# Reading substitutions in a minibinder for a Rieske domain

The target is a Rieske [2Fe-2S] domain-containing protein from Thermoflavifilum.

Target sequence: MNRRHFLRETCSLCVTAMIAGWLAESCAGSGRVIQAGVNGQEVEIKASELEDNRFQVIDAAGLRYRIAVRREAEGQYVALLLMCTHARNPVTLTGNGFYCPLHGSRFDDQGNVVQGPAQQPLVHLPVNMDPQGLLHIHLQPWMKES

Starting design: NRKIREIIRLRRIIDRISRIIDRLIQYEMQNGVDDPRLVRLIQRLMRRIDRLQRRIERLVAELAQ

Predicted starting complex, target first:
Amino acid sequence: MNRRHFLRETCSLCVTAMIAGWLAESCAGSGRVIQAGVNGQEVEIKASELEDNRFQVIDAAGLRYRIAVRREAEGQYVALLLMCTHARNPVTLTGNGFYCPLHGSRFDDQGNVVQGPAQQPLVHLPVNMDPQGLLHIHLQPWMKES
Amino acid sequence: NRKIREIIRLRRIIDRISRIIDRLIQYEMQNGVDDPRLVRLIQRLMRRIDRLQRRIERLVAELAQ
């Protein structure tokens, strides 16, 4: 399975899903980023794309910030907006949580602050799974680009 | 140094605006309010932080010369 044509077709499918507002699988081993679109006030991804206790990063078209999602237990998920609560700079996933390179704030894997200058946790987004196995991550109106 | 003092001042302003944004976001989440005026205020404050941060970055770059 080493043909470049196969990899390109897989990546094209991911792009198509993003345009249609459906979740895309990561097309490359580039750090577990799923391309997705915003559908109304939601981002949708397949629950099958998550590993237990590992965050999956989602890049949703129409949002300024990425989202990190993890399965905690059967039917239980956490979704965090990757926006530093200090200067609103994007944060990055680390082995132990999240890091803002702008001023050095650190957050644990529940999004709680472990190192300032941030003083508030990362924003938690409500998430639910439907009978078809899609996760619906619920957005706030201010998160969408206007 | 004058540039260093200005950077510290700008960071303090960012801190104040950030706390305001936190309160507005918390209010929105707790009350489920879809008020376009509140949404625009949050976004405007976030853009103000962006501008202040860009000014800090220019000052830092000038100090590196």

The 65-residue binder lays two helices against the target. The first runs along the target's Thr85–Arg88 loop, while the second reaches from the target's Trp142 toward Arg64 and His103. All structures and changes in binding described here are computed, not measured. Each mutant is built on and compared with the current lead, initially the starting design.

## Mutant 1

Q: Binder Arg11 grazes the target's His103, and Val39 rests on its Pro141 and Trp142. What happens with glutamate in place of Arg11 and tyrosine in place of Val39?

A: Predicted binding is greatly reduced, and both are dropped. No reliable pose emerges, so neither substitution can be singled out.

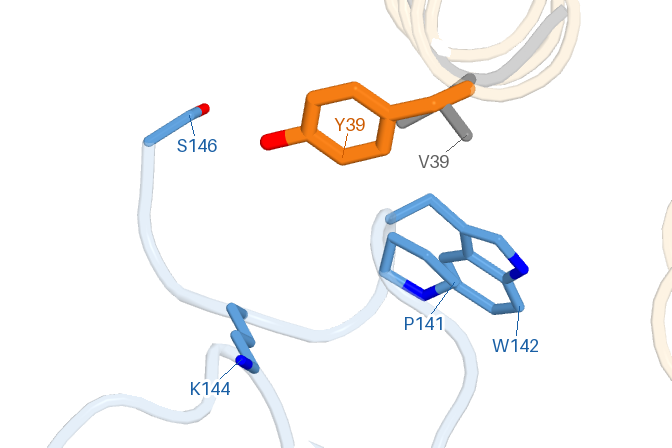
Tyrosine in place of Val39 near target Pro141 and Trp142, with the old side chain gray, the new one orange and target residues blue. Only one of the repeated predictions is pictured each time, with dashes for its possible hydrogen bonds; a bond that most other predictions lack is treated as absent in the text.

## Mutant 2

Q: Binder Ser18 hydrogen-bonds to the target's Arg88 and the backbone of Thr85 and His86. How does alanine fare in its place?

A: It is a far poorer predicted binder, with no trustworthy pose. The missing hydroxyl probably anchored the helix to this loop.

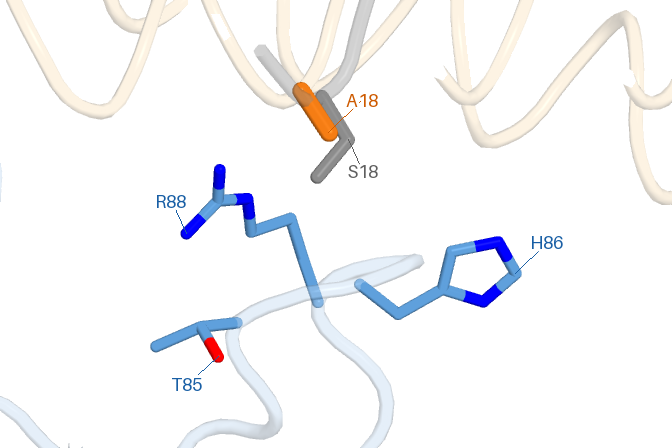
Alanine in place of Ser18, with target Thr85, His86 and Arg88.

## Mutant 3

Q: What about glutamate in place of Arg11 alone, where the arginine only skims target His103?

A: This is predicted to improve binding and becomes the current lead. Glu11 lies against His103 and hydrogen-bonds to it, plausibly because a carboxylate is a good acceptor. Suspicion for mutant 1 therefore falls on the tyrosine.

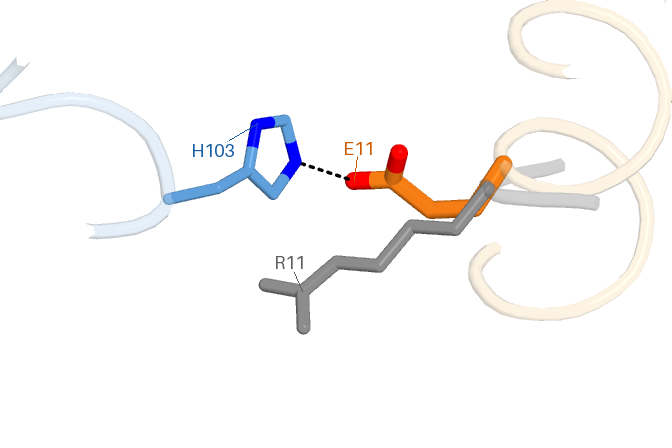
Glutamate in place of Arg11, with target His103.

## Mutant 4

Q: What does histidine do in place of Val39, which sits on target Pro141 and Trp142?

A: Predicted binding falls sharply, and the lead stays. His39 touches only Pro141, and binder Gln43 loses its bond to the Trp142 backbone. The ring seems to fit poorly in this setting.

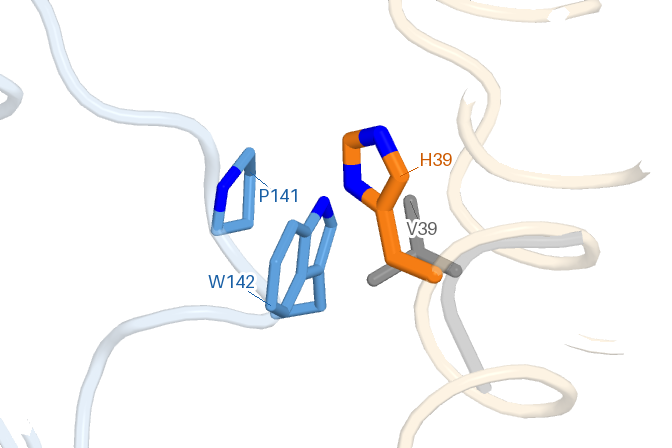
Histidine in place of Val39, with target Pro141 and Trp142.

## Mutant 5

Q: Binder Ile21 leans on target Arg88, and Ile25 on Trp142. What follows from glutamate in place of Ile21 and phenylalanine in place of Ile25?

A: The pair is predicted to impair binding severely and is discarded. With no dependable pose, lost nonpolar packing and crowding are only possible explanations.

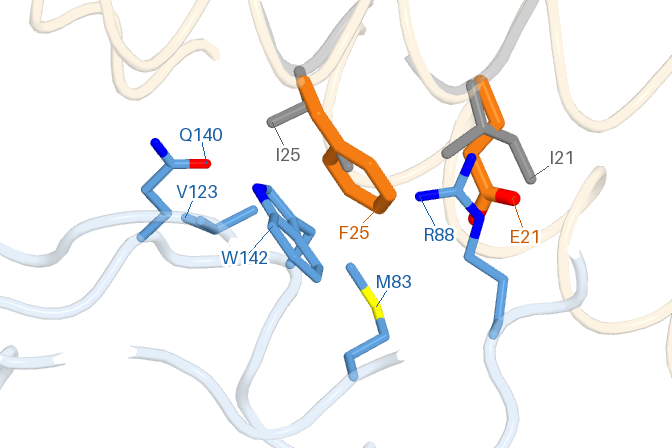
Glutamate in place of Ile21 and phenylalanine in place of Ile25, overlaid on the earlier pose near target Arg88 and Trp142.

## Mutant 6

Q: Binder Asp22 and Asp50 form salt bridges with target Arg88 and Arg64, respectively, and Val39 contacts Pro141 and Trp142. What about histidine in place of Asp22, isoleucine in place of Val39 and glutamine in place of Asp50?

A: Predicted binding is reduced, so the lead stands. Ile39 keeps valine's partners, but His22 lies against target Gln120 and Pro121, and Gln50 has no lasting contact. Losing the salt bridges is a likely cause, though not an isolated one.

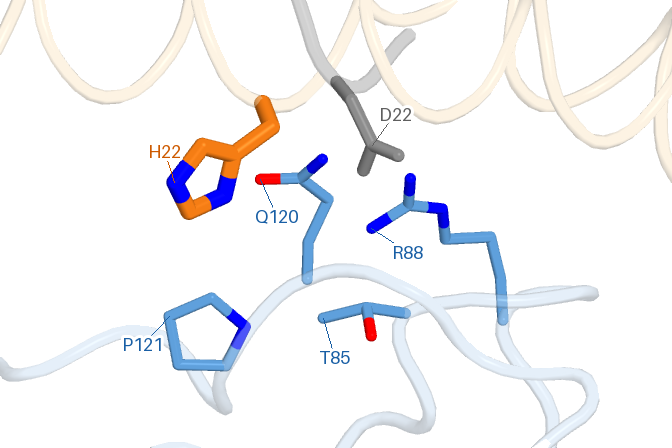
Histidine in place of Asp22, with target Arg88, Gln120 and Pro121.

## Mutant 7

Q: Binder Gln43 bonds to the backbone of target Trp142 and Lys144, while Gln53 brushes Ala87, Leu102 and His103. What if lysine stands in place of each?

A: The result is a better predicted binder and the new lead. Lys43 bonds to the backbone of Lys144 and Ser146, and Lys53 bonds to target Asn89 despite the like charge of nearby Arg64. Long hydrogen-bond donors may suit both sites, but their contributions cannot be separated.

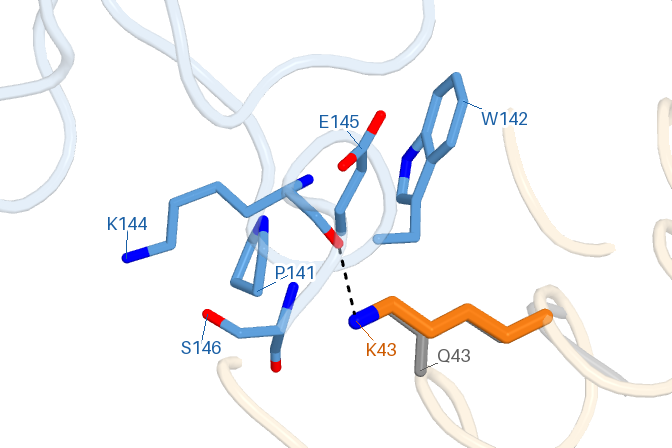
Lysine in place of Gln43, with target Trp142, Lys144 and Ser146.

## Mutant 8

Q: Binder Ser18 bonds to the target's Thr85–Arg88 loop. How does glutamate do in its place?

A: Predicted binding is much reduced, and serine stays. Glu18 forms a salt bridge with Arg88, but the backbone hydrogen bonds vanish, as does binder Asp22's salt bridge. Together with the alanine result, this suggests the site needs a small hydroxyl-bearing side chain.

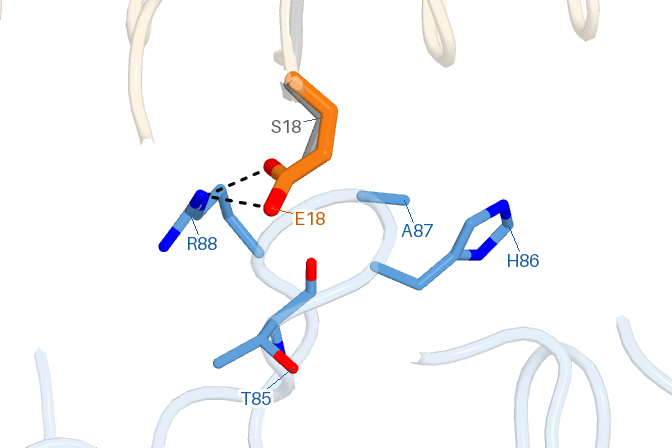
Glutamate in place of Ser18, with target Thr85, His86 and Arg88.

## Mutant 9

Q: Binder Asp15 hydrogen-bonds to target His86. What comes of serine in its place?

A: Predicted binding is essentially unchanged, and the lead is retained. Serine makes the same bond, so the charge appears dispensable.

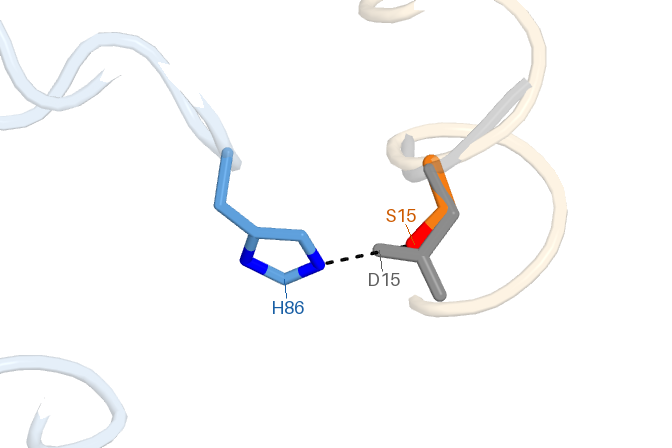
Serine in place of Asp15, with target His86.

## Mutant 10

Q: Binder Asp15 bonds to target His86, Glu28 skims Gln140–Trp142, and Val39 rests on Pro141 and Trp142. What about serine in place of Asp15, valine in place of Glu28 and histidine in place of Val39?

A: Predicted binding is improved, and all three enter the lead. Ser15 keeps its bond, Val28 hardly meets the target, and His39 now spans Gln140, Pro141 and Trp142. Given mutant 4, histidine's fit seems to depend on its surroundings, which now also include Lys43 and Lys53.

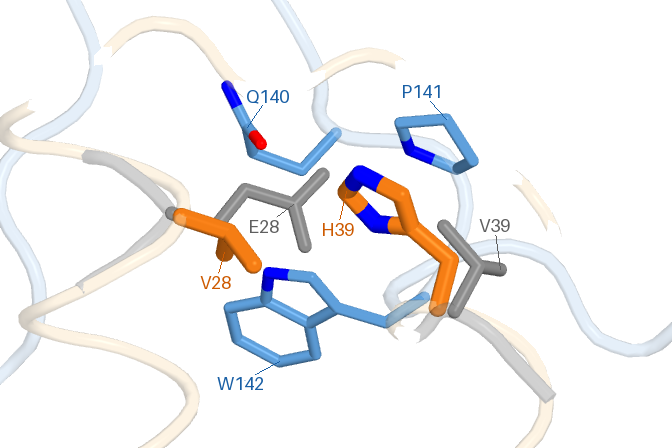
Valine in place of Glu28 and histidine in place of Val39, with target Gln140, Pro141 and Trp142.

## Mutant 11

Q: Binder Gln30 has no persistent target contact. What does valine do in its place?

A: Predicted binding stays about level, and the lead is kept. Valine makes no lasting contact either, which probably explains this.

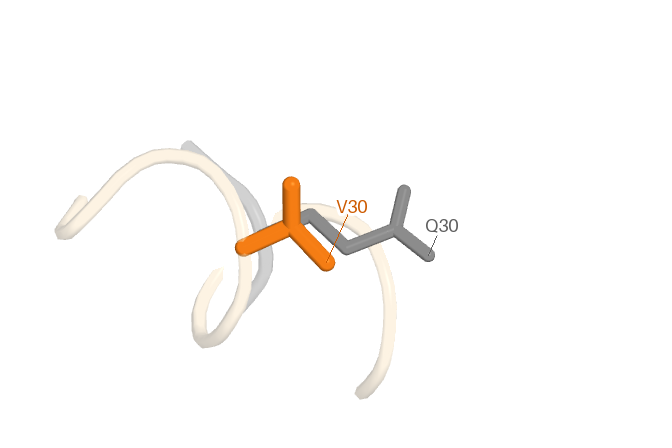
Valine in place of Gln30, with no target residue close enough to draw.

## Mutant 12

Q: Binder Lys3, Gln30 and Leu41 all lack stable target contacts. What about leucine in place of Lys3, valine in place of Gln30 and arginine in place of Leu41?

A: Predicted binding barely moves, and none is adopted. The new side chains also stay off the interface.

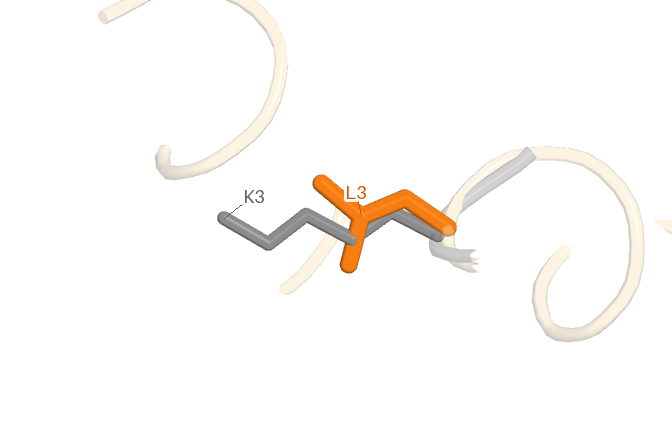
Leucine in place of Lys3, with no target residue near enough to show.

## Mutant 13

Q: Binder His39 covers target Gln140–Trp142, Ile42 touches Trp142, and Glu57 lies on Trp22 near Glu25. What follows from tyrosine in place of His39, methionine in place of Ile42 and leucine in place of Glu57?

A: This is a poorer predicted binder and is set aside. Met42 and Leu57 keep their tryptophan contacts, but Tyr39 misses Gln140, and binder Ser15 and Lys43 lose bonds to target His86 and Lys144. Tyrosine's bulk is a suspect, as in mutant 1.

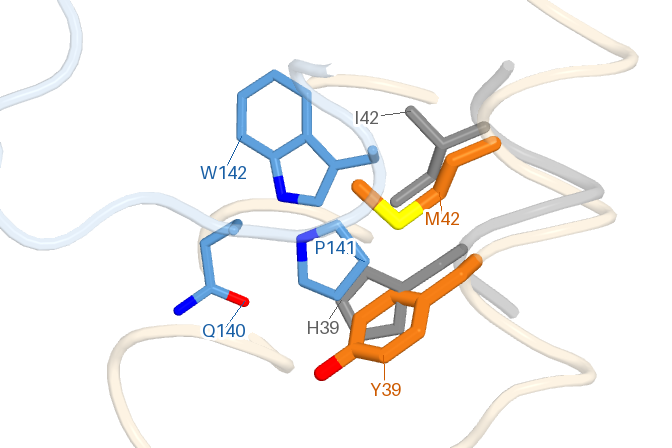
Tyrosine in place of His39 and methionine in place of Ile42, with target Gln140, Pro141 and Trp142.

## Mutant 14

Q: Binder Ile7 touches target Met18, Glu11 bonds to Trp22 and His103, and Ile25 meets Trp142. What about leucine in place of Ile7 and Ile25, with methionine in place of Glu11?

A: The set is predicted to impair binding heavily, so the lead holds. Leu25 still meets Trp142, but Leu7 only grazes target Val15, and Met11 lies on Met18 and Ile19 without glutamate's hydrogen bonds. That loss may matter most, considering mutant 3.

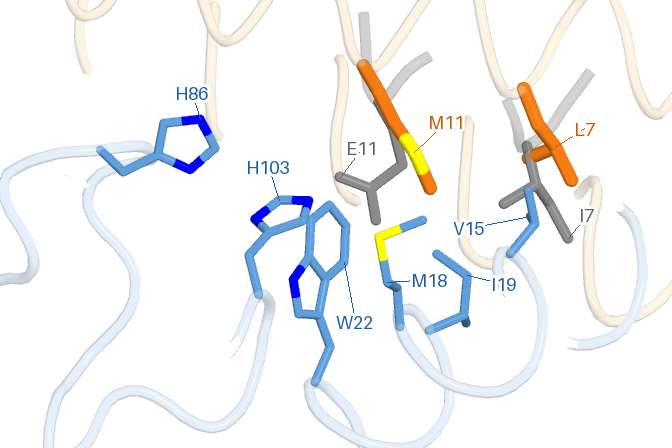
Leucine in place of Ile7 and methionine in place of Glu11, with target Met18, Trp22 and His103.

## Mutant 15

Q: Binder Lys3 is off the interface, while Glu57 touches target Trp22 near the like-charged Glu25. What happens with leucine in place of Lys3 and alanine in place of Glu57?

A: Predicted binding is about the same, leaving the lead as it is. Leu3 stays clear of the target, and Ala57 scarcely reaches Trp22. Reduced repulsion may offset reduced packing.

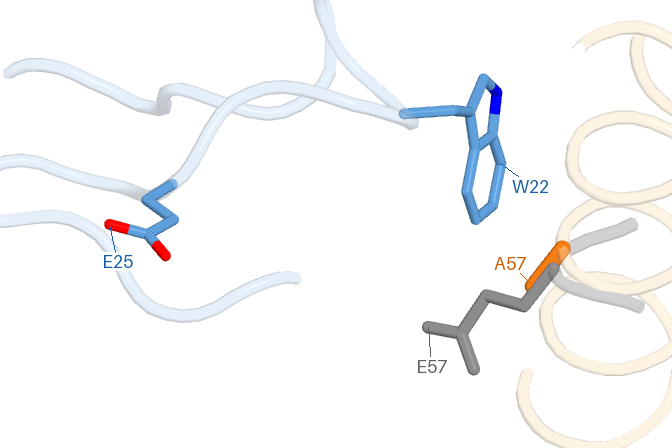
Alanine in place of Glu57, with target Trp22 and Glu25.

## Mutant 16

Q: Binder Asp22 pairs with target Arg88, Met46 rests on Arg64 and Tyr65, and Ile56 on Trp22. What about serine in place of Asp22, threonine in place of Met46 and phenylalanine in place of Ile56?

A: Predicted binding drops steeply, and none is kept. Ser22 offers Arg88 only a hydrogen bond, Thr46 hardly reaches Arg64, and Phe56 leaves Trp22 to brush target His103. Any of these losses could contribute.

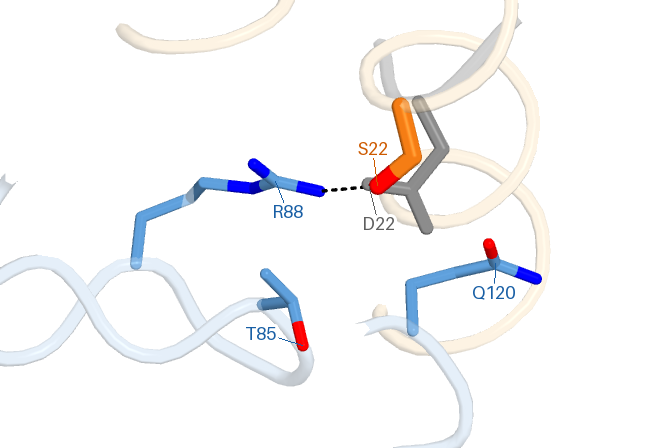
Serine in place of Asp22, with target Arg88 and Gln120.

## Mutant 17

Q: What does alanine in place of Glu57 do alone, at that contact with target Trp22 near Glu25?

A: Predicted binding is effectively unchanged, and the lead remains. Alanine again only skims Trp22, suggesting that glutamate adds little on balance.

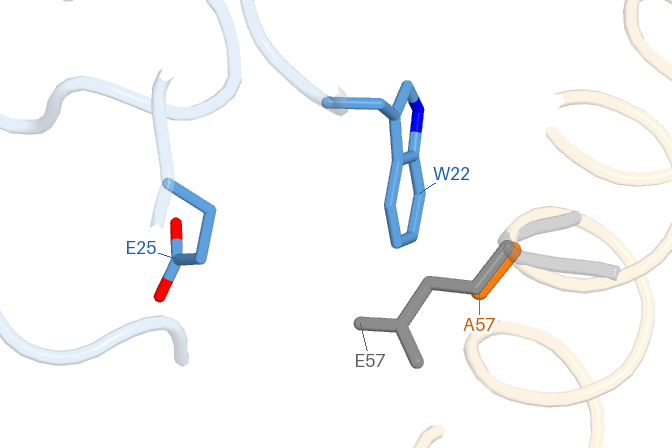
Alanine alone in place of Glu57, with target Trp22 and Glu25.

## What this target wants

The best design is mutant 10, a far better predicted binder than the start, with a confidently modelled interface. It carries Glu11, Ser15, Val28, His39, Lys43 and Lys53.

Final design: NRKIREIIRLERIISRISRIIDRLIQYVMQNGVDDPRLHRLIKRLMRRIDRLKRRIERLVAELAQ

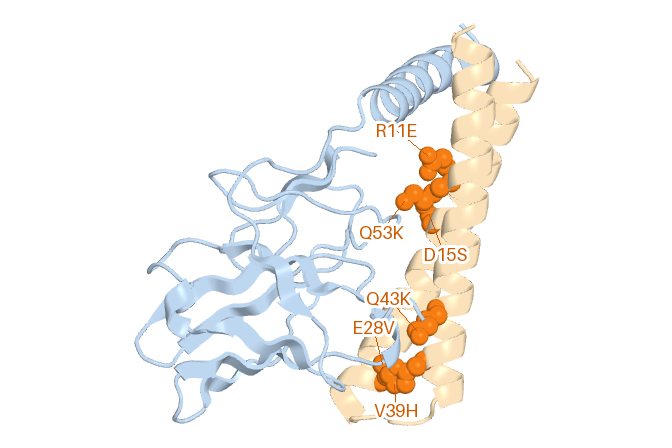
The final complex, with the target pale blue, the binder pale orange and the substituted side chains as orange spheres.

The predictions most clearly favor serine at binder position 18, against the target's Thr85–Arg88 loop, and glutamate at 11, facing His103 and Trp22. Either serine or aspartate at 15 serves target His86.

On evidence from combined substitutions, they also favor aspartates at 22 and 50 for target Arg88 and Arg64, and lysines at 43 and 53 for the backbone around Lys144 and for Asn89. The leads keep nonpolar packing throughout: isoleucines at 21, 25 and 42 on target Arg88 and Trp142, and methionine at 46 on Tyr65. In the final design, Ile56 also covers target Trp22.

The predictions argue against replacing Ser18, giving up the salt bridges or putting tyrosine at 39, where even histidine is favored only alongside other substitutions. Binder positions 3, 30, 41 and 57 appear tolerant but show no predicted gain.